The target is a CpXC domain-containing protein.

Target sequence: MTTIFLTKTNCTNCGKQSTFERFDRVYAVKTPEIISAILDWDFFKFTCHNCNHMVLLDYPTVVVDEEQKTIIQYCVDGNVDVLSMQICSLISEGVDPSEYRIRVVSDIESFVEKVQIVSAGYDDRAIELMKFMNSPLEDGDIQFNYEHMVFTKVGQESYQFMFIDNQIAVASLDFSQEQYEYYLADVEDLETNTYHIDSRWAESFCRTSLA

Starting minibinder: SAEEIIRELRELLEELRSNPPRTLAEHYRAFKRHRKLGLQAKAADMSPAEAAEARSLIEQIFLLLRYGQDRLVYGNR

The predicted pose of the binder on its target:
């Protein structure tokens, strides 16, 4: 079950002690409202009981999507030891990890995006290939400054890749189902359970540096 | 064989230069051929000279695929 802990912390604005709910393990189908909170960037918000100051206070969290058969572990500061502990806890709750794709992300933005990709029912490997192959080239047909590209829901079953610069969306590319299906065909038969599916993985795949 | 893989890489490179893909389907077929040949080259027993040539061809084909996709996705509309 989705696991809730009460945690005490001192407010960085007023100094007074507050409590907040901490979710170390989230089951997507059982608690879809918590998934919505992740996707809306509300999940890691802490609000002080005394002065109502809000900050983001992140912590290691695992999302188990029972429908998409995917486990997403958020590892704060790259600490992967929490994954082993969560796997043991999941087994004790009757989850068979061998039935699941396992993914590890190490920053909040990647965590939220991965949850969105999985919640949309897409294979994140194909999404990362699309992101890599659609990245604008310096001397290509379009040129603008951006820091990164994010898979984003823009409506019911409607998605875009947003190009972000300084936390602002500066451009977008509509999601192409046809392109997705071409890349999906290349990855769906792979037997490897690769934890880190990101831009580095996608580049190695496309340059054929993966076996 | 190493010689056959390098020949096919040269053929793919020439094909992409002379007849660039005009549709996503054509582009994807070239993408799959490139990946297949790259994996074959990685598995093959190649001399240092053969490995260097294969690596160069693979990189040149990759760049053409990247520019080809850029044109197909972002090209003049």
């Amino acid at each position: 079950m989705t696991t809730i802990f009460l945690t005490k912390t001192n407010c960085t604005n007023c100094g007074k002690q507050s409590t907040f709910e901490r979710f170390d393990r989230v089951y997507a189908v059982k608690t879809p409202e918590i998934i919505s909170a992740i996707l809306d960037w509300d999940f890691f918000k802490f609000t002080c009981h005394n002065c109502n100051h809000m900050v983001l206070l992140d912590y290691p969290t695992v999302v188990v999507d029972e429908e998409q058969k995917t486990i997403i572990q958020y590892c704060v500061d790259g600490n992967v030891d929490v994954l082993s502990m969560q796997i043991c806890s999941l087994i004790s709750e009757g989850v068979d990890p061998s039935e699941y794709r396992i993914r590890v992300v190490s920053d909040i933005e990647s965590f939220v995006e991965k949850v969105q990709i999985v919640s949309a029912g897409y294979d994140d490997r194909a999404i990362e290939l699309m992101k890599f192959m659609n990245s604008p080239l310096e001397d290509g047909d379009i040129q603008f400054n951006y820091e990164h590209m994010v898979f984003t829901k823009v409506g019911q079953e409607s998605y875009q890749f947003m190009f972000i610069d300084n936390q602002i969306a500066v451009a977008s590319l509509d999601f192409s189902q046809e392109q997705y299906e071409y890349y999906l065909a290349d990855v769906e038969d792979l037997e490897t359970n690769t934890y880190h599916i990101d831009s580095r993985w996608a580049e190695s795949f496309c340059r054929t540096s993966l076996a | 064989s190493a010689e056959e893989i390098i020949r096919e890489l040269r053929e793919l490179l020439e094909e992409l230069r002379s007849n660039p893909p005009r549709t996503l389907a054509e582009h994807y077929r070239a993408f799959k051929r490139h990946r297949k040949l790259g994996l074959q080259a990685k598995a093959a027993d190649m001399s240092p000279a053969e490995a260097a040539e294969a690596r160069s061809l693979i990189e040149q084909i990759f760049l053409l695929l990247r520019y080809g996709q850029d044109r197909l996705v972002y090209g003049n509309r």

Every structure and binding outcome here is predicted by computer; none has been measured.

What happens when the binder takes Phe31Val, Leu39Ile and Phe62Val?

Result: This candidate is predicted to bind far worse than the starting design, and cannot be placed reliably. Originally, Phe31 on helix 2 nestles against target Met133, Tyr183, Phe205 and Cys206, and Phe62 on helix 3 against target Phe132, Cys206 and Arg207. Binder Leu39 has no consistent partner. Valine is probably too small for these largely hydrophobic patches, though no single change is isolated.

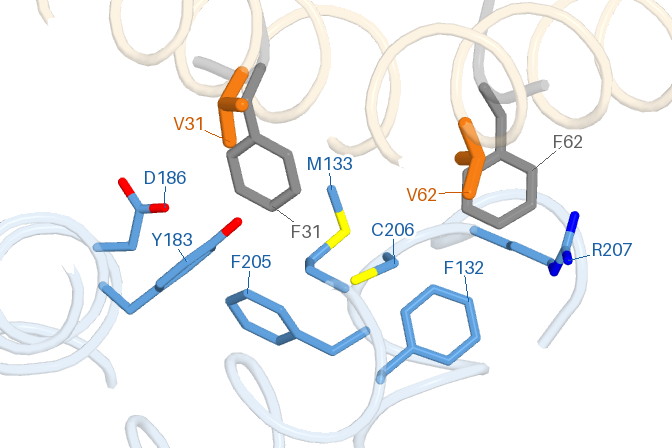
Phe31Val and Phe62Val, old side chains gray and new ones orange, with target Phe132, Met133 and Phe205 in blue. Throughout, dashed lines are the polar contacts of just the one model drawn; only those that persist from model to model count as bonds in the text.

How does Leu24Asp fare?

Result: It is predicted to bind much worse, with no dependable placement. Binder Leu24, on helix 2, lies against target Glu178, Gln179 and Tyr182. Aspartate likely sacrifices that packing while bringing a negative charge near the glutamate.

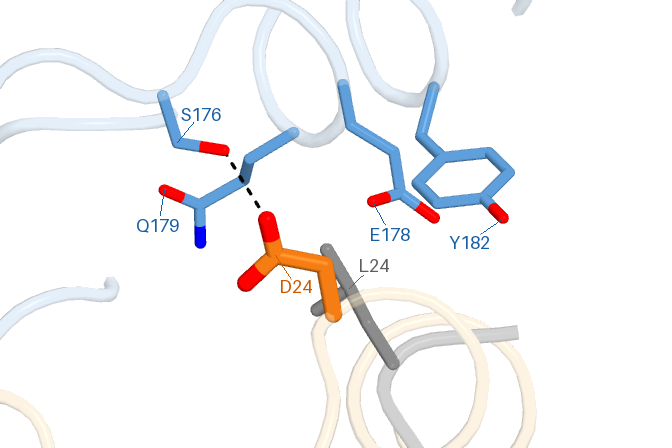
Leu24Asp beside target Glu178, Gln179 and Tyr182.

What about Arg66Leu, on helix 3?

Result: Predicted binding is far worse, and no clear complex emerges. The arginine hydrogen-bonds to the backbone of target Phe132, Met133 and Ser135 and rests against Met133 and Leu137. A leucine side chain could pack but cannot supply those bonds.

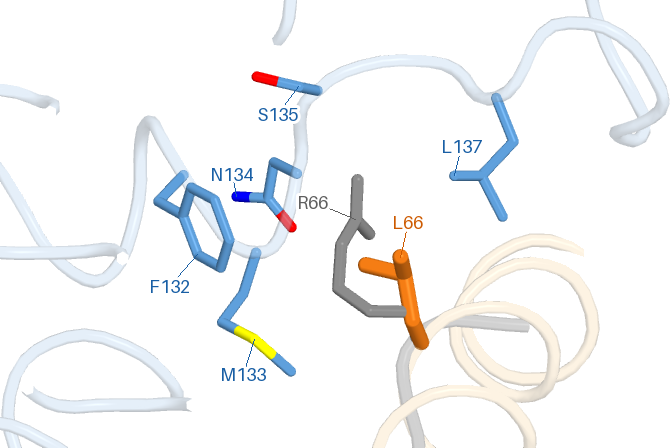
Arg66Leu overlaid on the earlier pose, with target Phe132, Met133 and Ser135.

What do Leu24Ser, Gly38Ser and Phe62Asp do together?

Result: The candidate is predicted to bind far worse. It sits differently, with Ser24 hydrogen-bonding to target Glu178 and touching Tyr182, while binder Ser38 loses glycine's faint contact with target Thr208. Binder Asp62 trades aromatic packing for a spot near target Asp141, where like charges may repel.

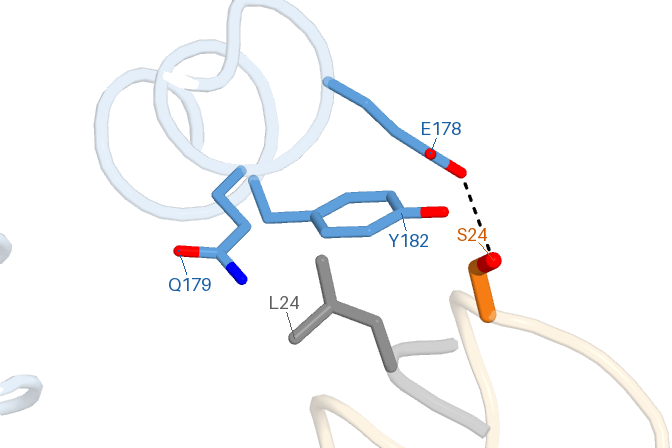
Leu24Ser with target Glu178, Gln179 and Tyr182.

Does Tyr28Asp make a difference?

Result: It is expected to bind much worse, and its placement is uncertain. This helix 2 tyrosine lies against target Tyr182 and Asp186, hydrogen-bonding to the latter and to the former's backbone. Aspartate removes the ring and probably sets acid against acid.

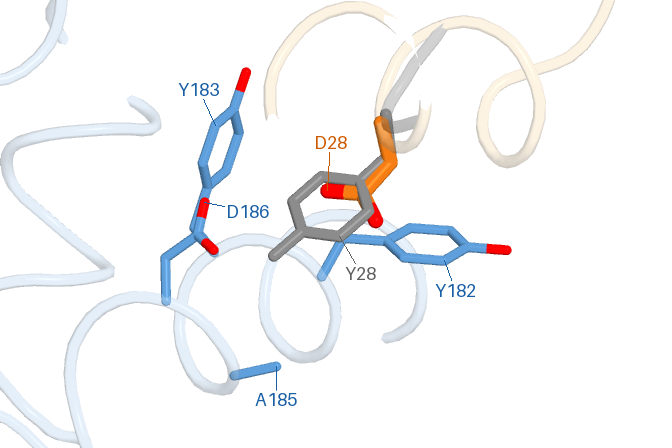
Tyr28Asp overlaid on the earlier pose, with target Tyr182 and Asp186.

What follows from Leu24Ser, Glu59Gln and Tyr74Met?

Result: Modelled binding is far worse, with no trustworthy arrangement of the chains. Serine shrinks the packing side chain at 24, and glutamine cannot keep Glu59's salt bridge to target Arg207. Methionine replaces a tyrosine that hydrogen-bonds to target Asn134's backbone and touches Ile142 and Leu173. Any of these losses could matter.

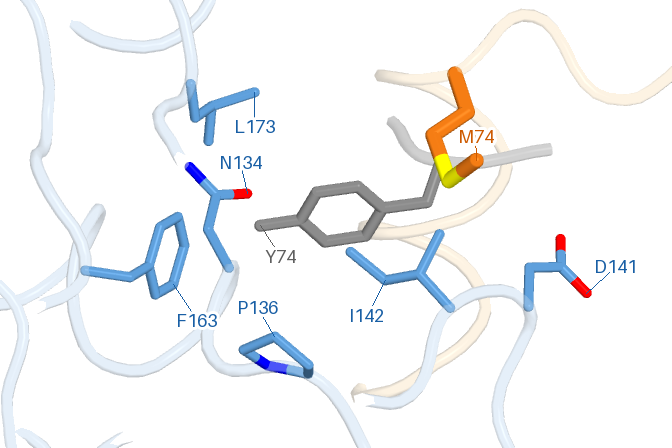
Tyr74Met overlaid on the earlier pose, with target Asn134, Ile142 and Leu173.

How do Ala25Gly and Arg35Ile, both on helix 2, perform?

Result: The pair is predicted to bind worse. Position 25 only grazes target Tyr182 either way. Isoleucine still touches target Phe205 but loses arginine's hydrogen bond to that residue's backbone and its contact with Thr208. New contacts elsewhere apparently fail to compensate, and glycine may also loosen the helix.

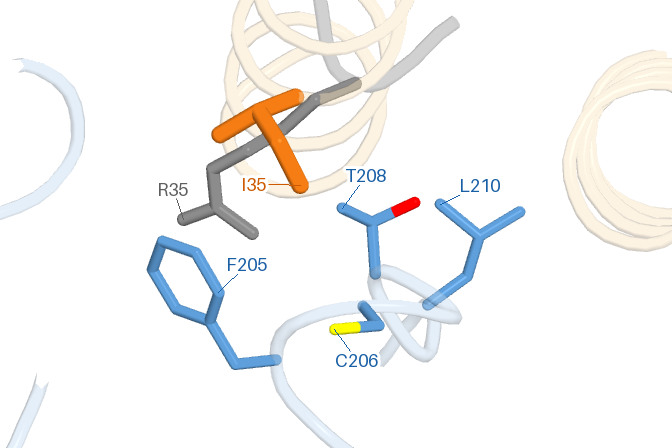
Arg35Ile near target Phe205 and Thr208.

What does Asp70Asn do on helix 3?

Result: This candidate is predicted to bind better and replaces the starting design as the current lead. The aspartate hydrogen-bonds to target Asp141's backbone but sits near its negative charge. Asparagine keeps the packing against target Leu137 and bonds instead to the backbone of Ser135 and Leu137. A neutral amide plausibly relieves repulsion while adding a hydrogen-bond donor.

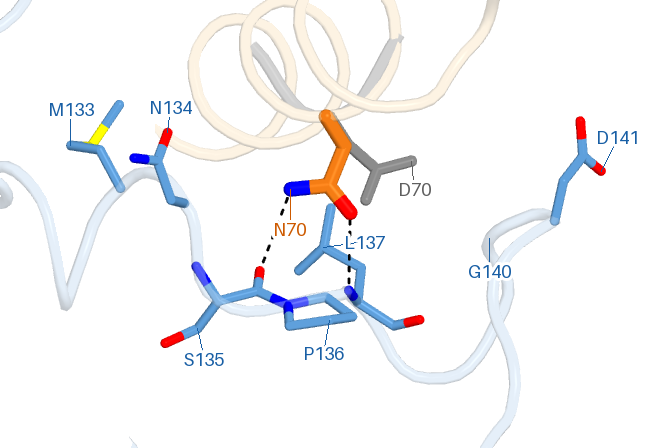
Asp70Asn among target Ser135, Leu137 and Asp141.

What if Phe31Met and Arg55Phe are added?

Result: The candidate is predicted to bind worse than the current lead. Met31 still reaches target Met133 and Tyr183, but not Phe205 or Cys206, suggesting that the ring's breadth matters. Binder position 55 only skims the target around Leu210, before and after.

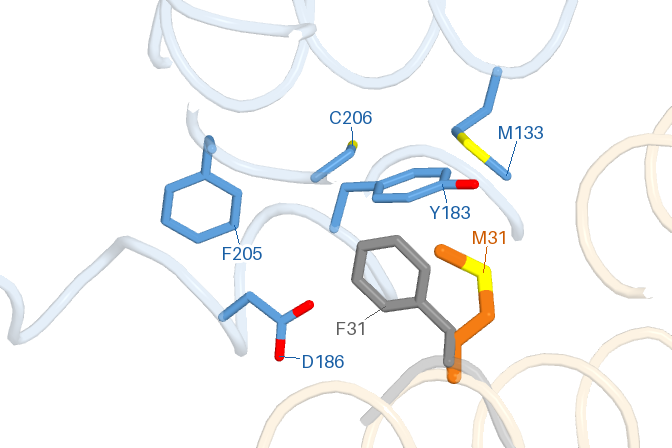
Phe31Met with target Met133, Tyr183, Phe205 and Cys206.

How about Leu24Ile, Arg66Ile and Tyr74Phe?

Result: Computed binding is far worse, with no reliable complex. Binder Leu24, which touches target Glu178, is reshaped. Positions 66 and 74 lose the groups that hydrogen-bond to the target backbone at Phe132, Ser135 and Asn134. Given Arg66Leu, losing the arginine may be enough to explain this.

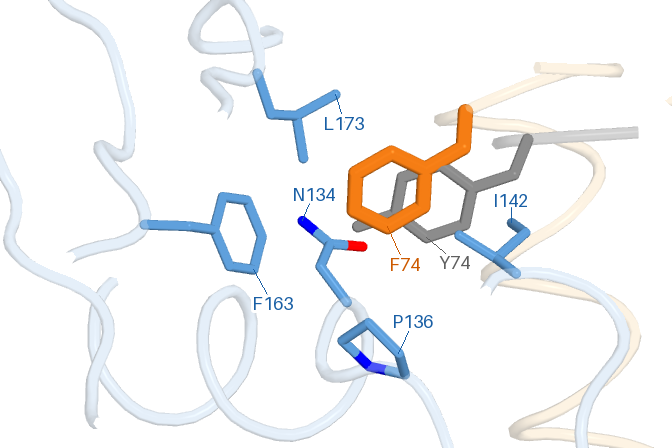
Tyr74Phe beside target Asn134, Pro136, Ile142 and Leu173.

What is the effect of Leu39Tyr, on helix 2?

Result: It is predicted to bind worse. In the current lead, Leu39 rests against target Thr208, whereas tyrosine merely brushes that residue and Phe205. The bulkier ring may fit less well.

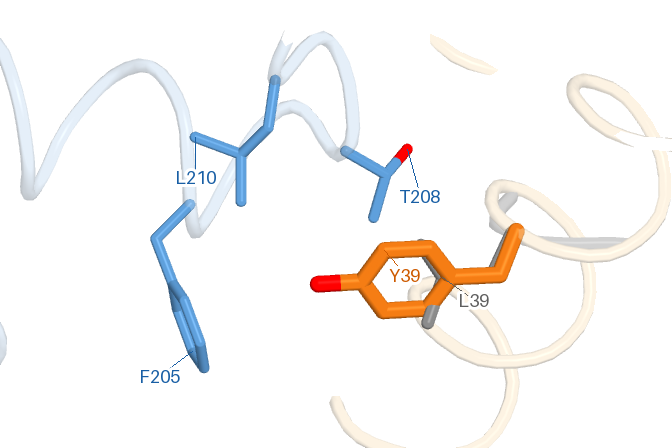
Leu39Tyr near target Phe205 and Thr208.

What comes of Tyr28Phe with Lys32Arg?

Result: The pair is predicted to bind better, and both changes join the current lead. Phe28 retains the tyrosine's packing against target Tyr182 and Tyr183 and adds Gln179. One helical turn along, lysine hardly reaches target Asp186, but arginine forms a salt bridge with it and hydrogen-bonds to target Tyr182's backbone. That suits this acidic site, though the two contributions cannot be separated.

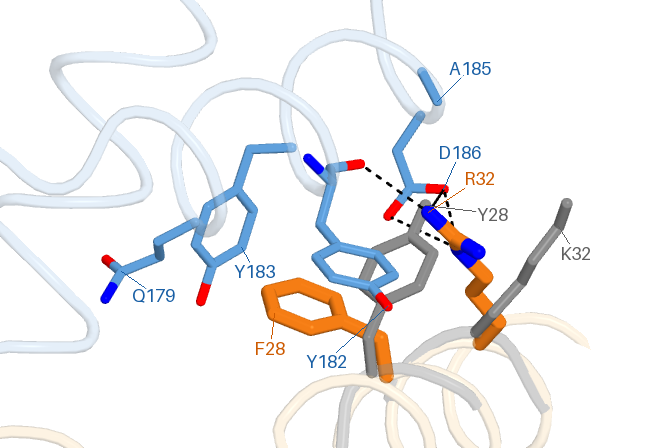
Tyr28Phe and Lys32Arg with target Tyr182, Tyr183 and Asp186.

How does the binder respond to Leu24Ile and Leu65His?

Result: It is expected to bind far worse. Ile24 keeps leucine's contacts with target Glu178 and Tyr182 and adds Gln179, while position 65 only grazes target Met133 either way. These contacts do not explain the drop. Indirect effects might: binder Phe31 loses target Met133, and binder Gln69 loses hydrogen bonds to target Gln179 and Tyr183.

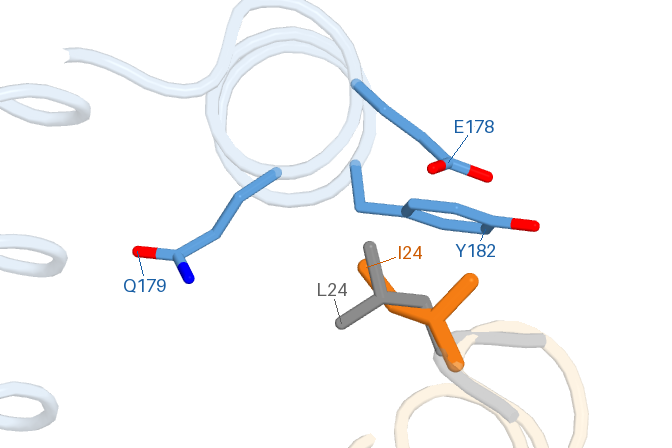
Leu24Ile beside target Glu178, Gln179 and Tyr182.

What do Ala51His, Arg55Ala and Val73Thr do on helix 3?

Result: Predicted binding is better, and all three enter the current lead. His51 and Ala55 both meet target Leu210, where their predecessors have no consistent contact, and binder Ala41 and Lys42 join them. Threonine, similar in size to valine, keeps the contact with target Leu173 and adds hydrogen bonds to Asn134 and Gln179. Either region could account for the gain.

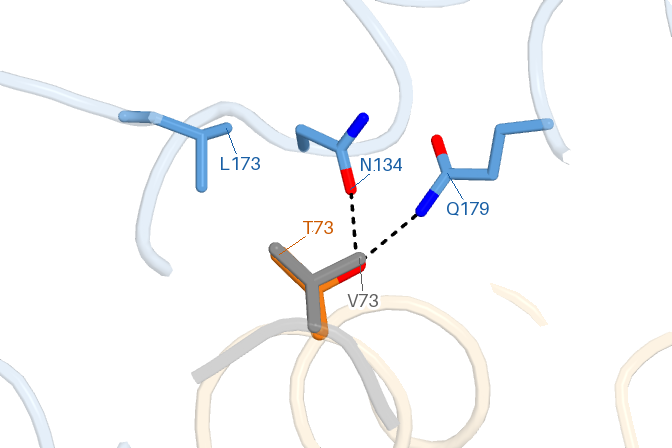
Val73Thr with target Asn134, Leu173 and Gln179.

What happens with Phe28Leu, Arg35Met and Thr73Ala?

Result: This candidate is predicted to bind much worse. Leu28 still meets target Tyr182 and Tyr183, and Met35 still meets target Phe205 and Thr208, adding Cys206. However, arginine's bond to the target backbone and both of threonine's hydrogen bonds disappear, and Ala73 scarcely reaches the target. Packing alone seems a poor substitute, though no change is isolated.

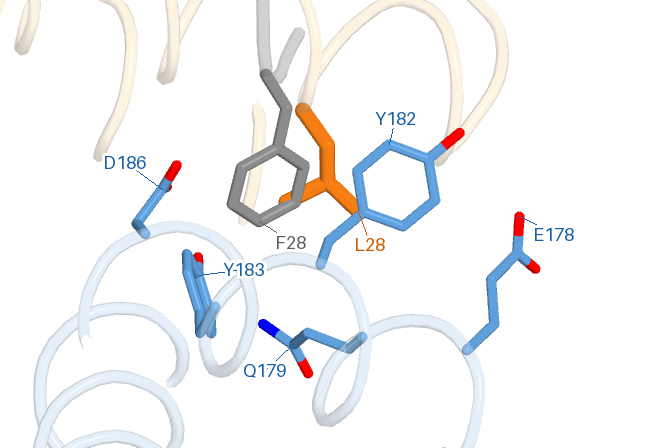
Phe28Leu near target Tyr182 and Tyr183.

The best design overall carries Tyr28Phe, Lys32Arg, Ala51His, Arg55Ala, Asp70Asn and Val73Thr, and is predicted to bind far better than the start.

Final sequence: SAEEIIRELRELLEELRSNPPRTLAEHFRAFRRHRKLGLQAKAADMSPAEHAEAASLIEQIFLLLRYGQNRLTYGNR

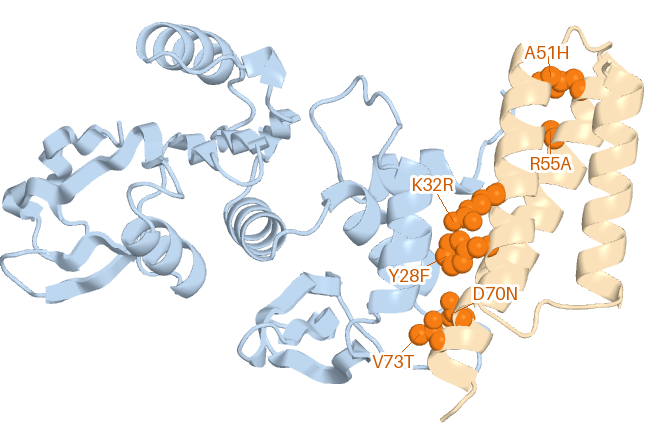
The final complex, target pale blue and binder pale orange, with changed side chains as orange spheres.

What does this target want from a binder?

The predictions favor hydrophobic packing bordered by hydrogen bonds. Binder Phe31 and Phe62 cover the patch around target Phe132, Met133 and Cys206, while binder Leu24 and an aromatic ring at 28 lie against target Tyr182. Binder His51 and Ala55 help surround target Leu210.

Among polar side chains, they favor binder Arg35, Arg66, Asn70 and Tyr74 for bonding to the target backbone, and binder Gln69 and Thr73 for target Asn134 and Gln179. Binder Arg32 and Glu59 complement the charges of target Asp186 and Arg207.

They disfavor aspartate at 24, 28 or 70, tyrosine at 39 and an aliphatic residue at 66. Judging only from combined changes, they also disfavor losing the rings at 31 and 62, removing hydrogen-bonding groups at 35, 73 or 74, and pairing Ile24 with His65.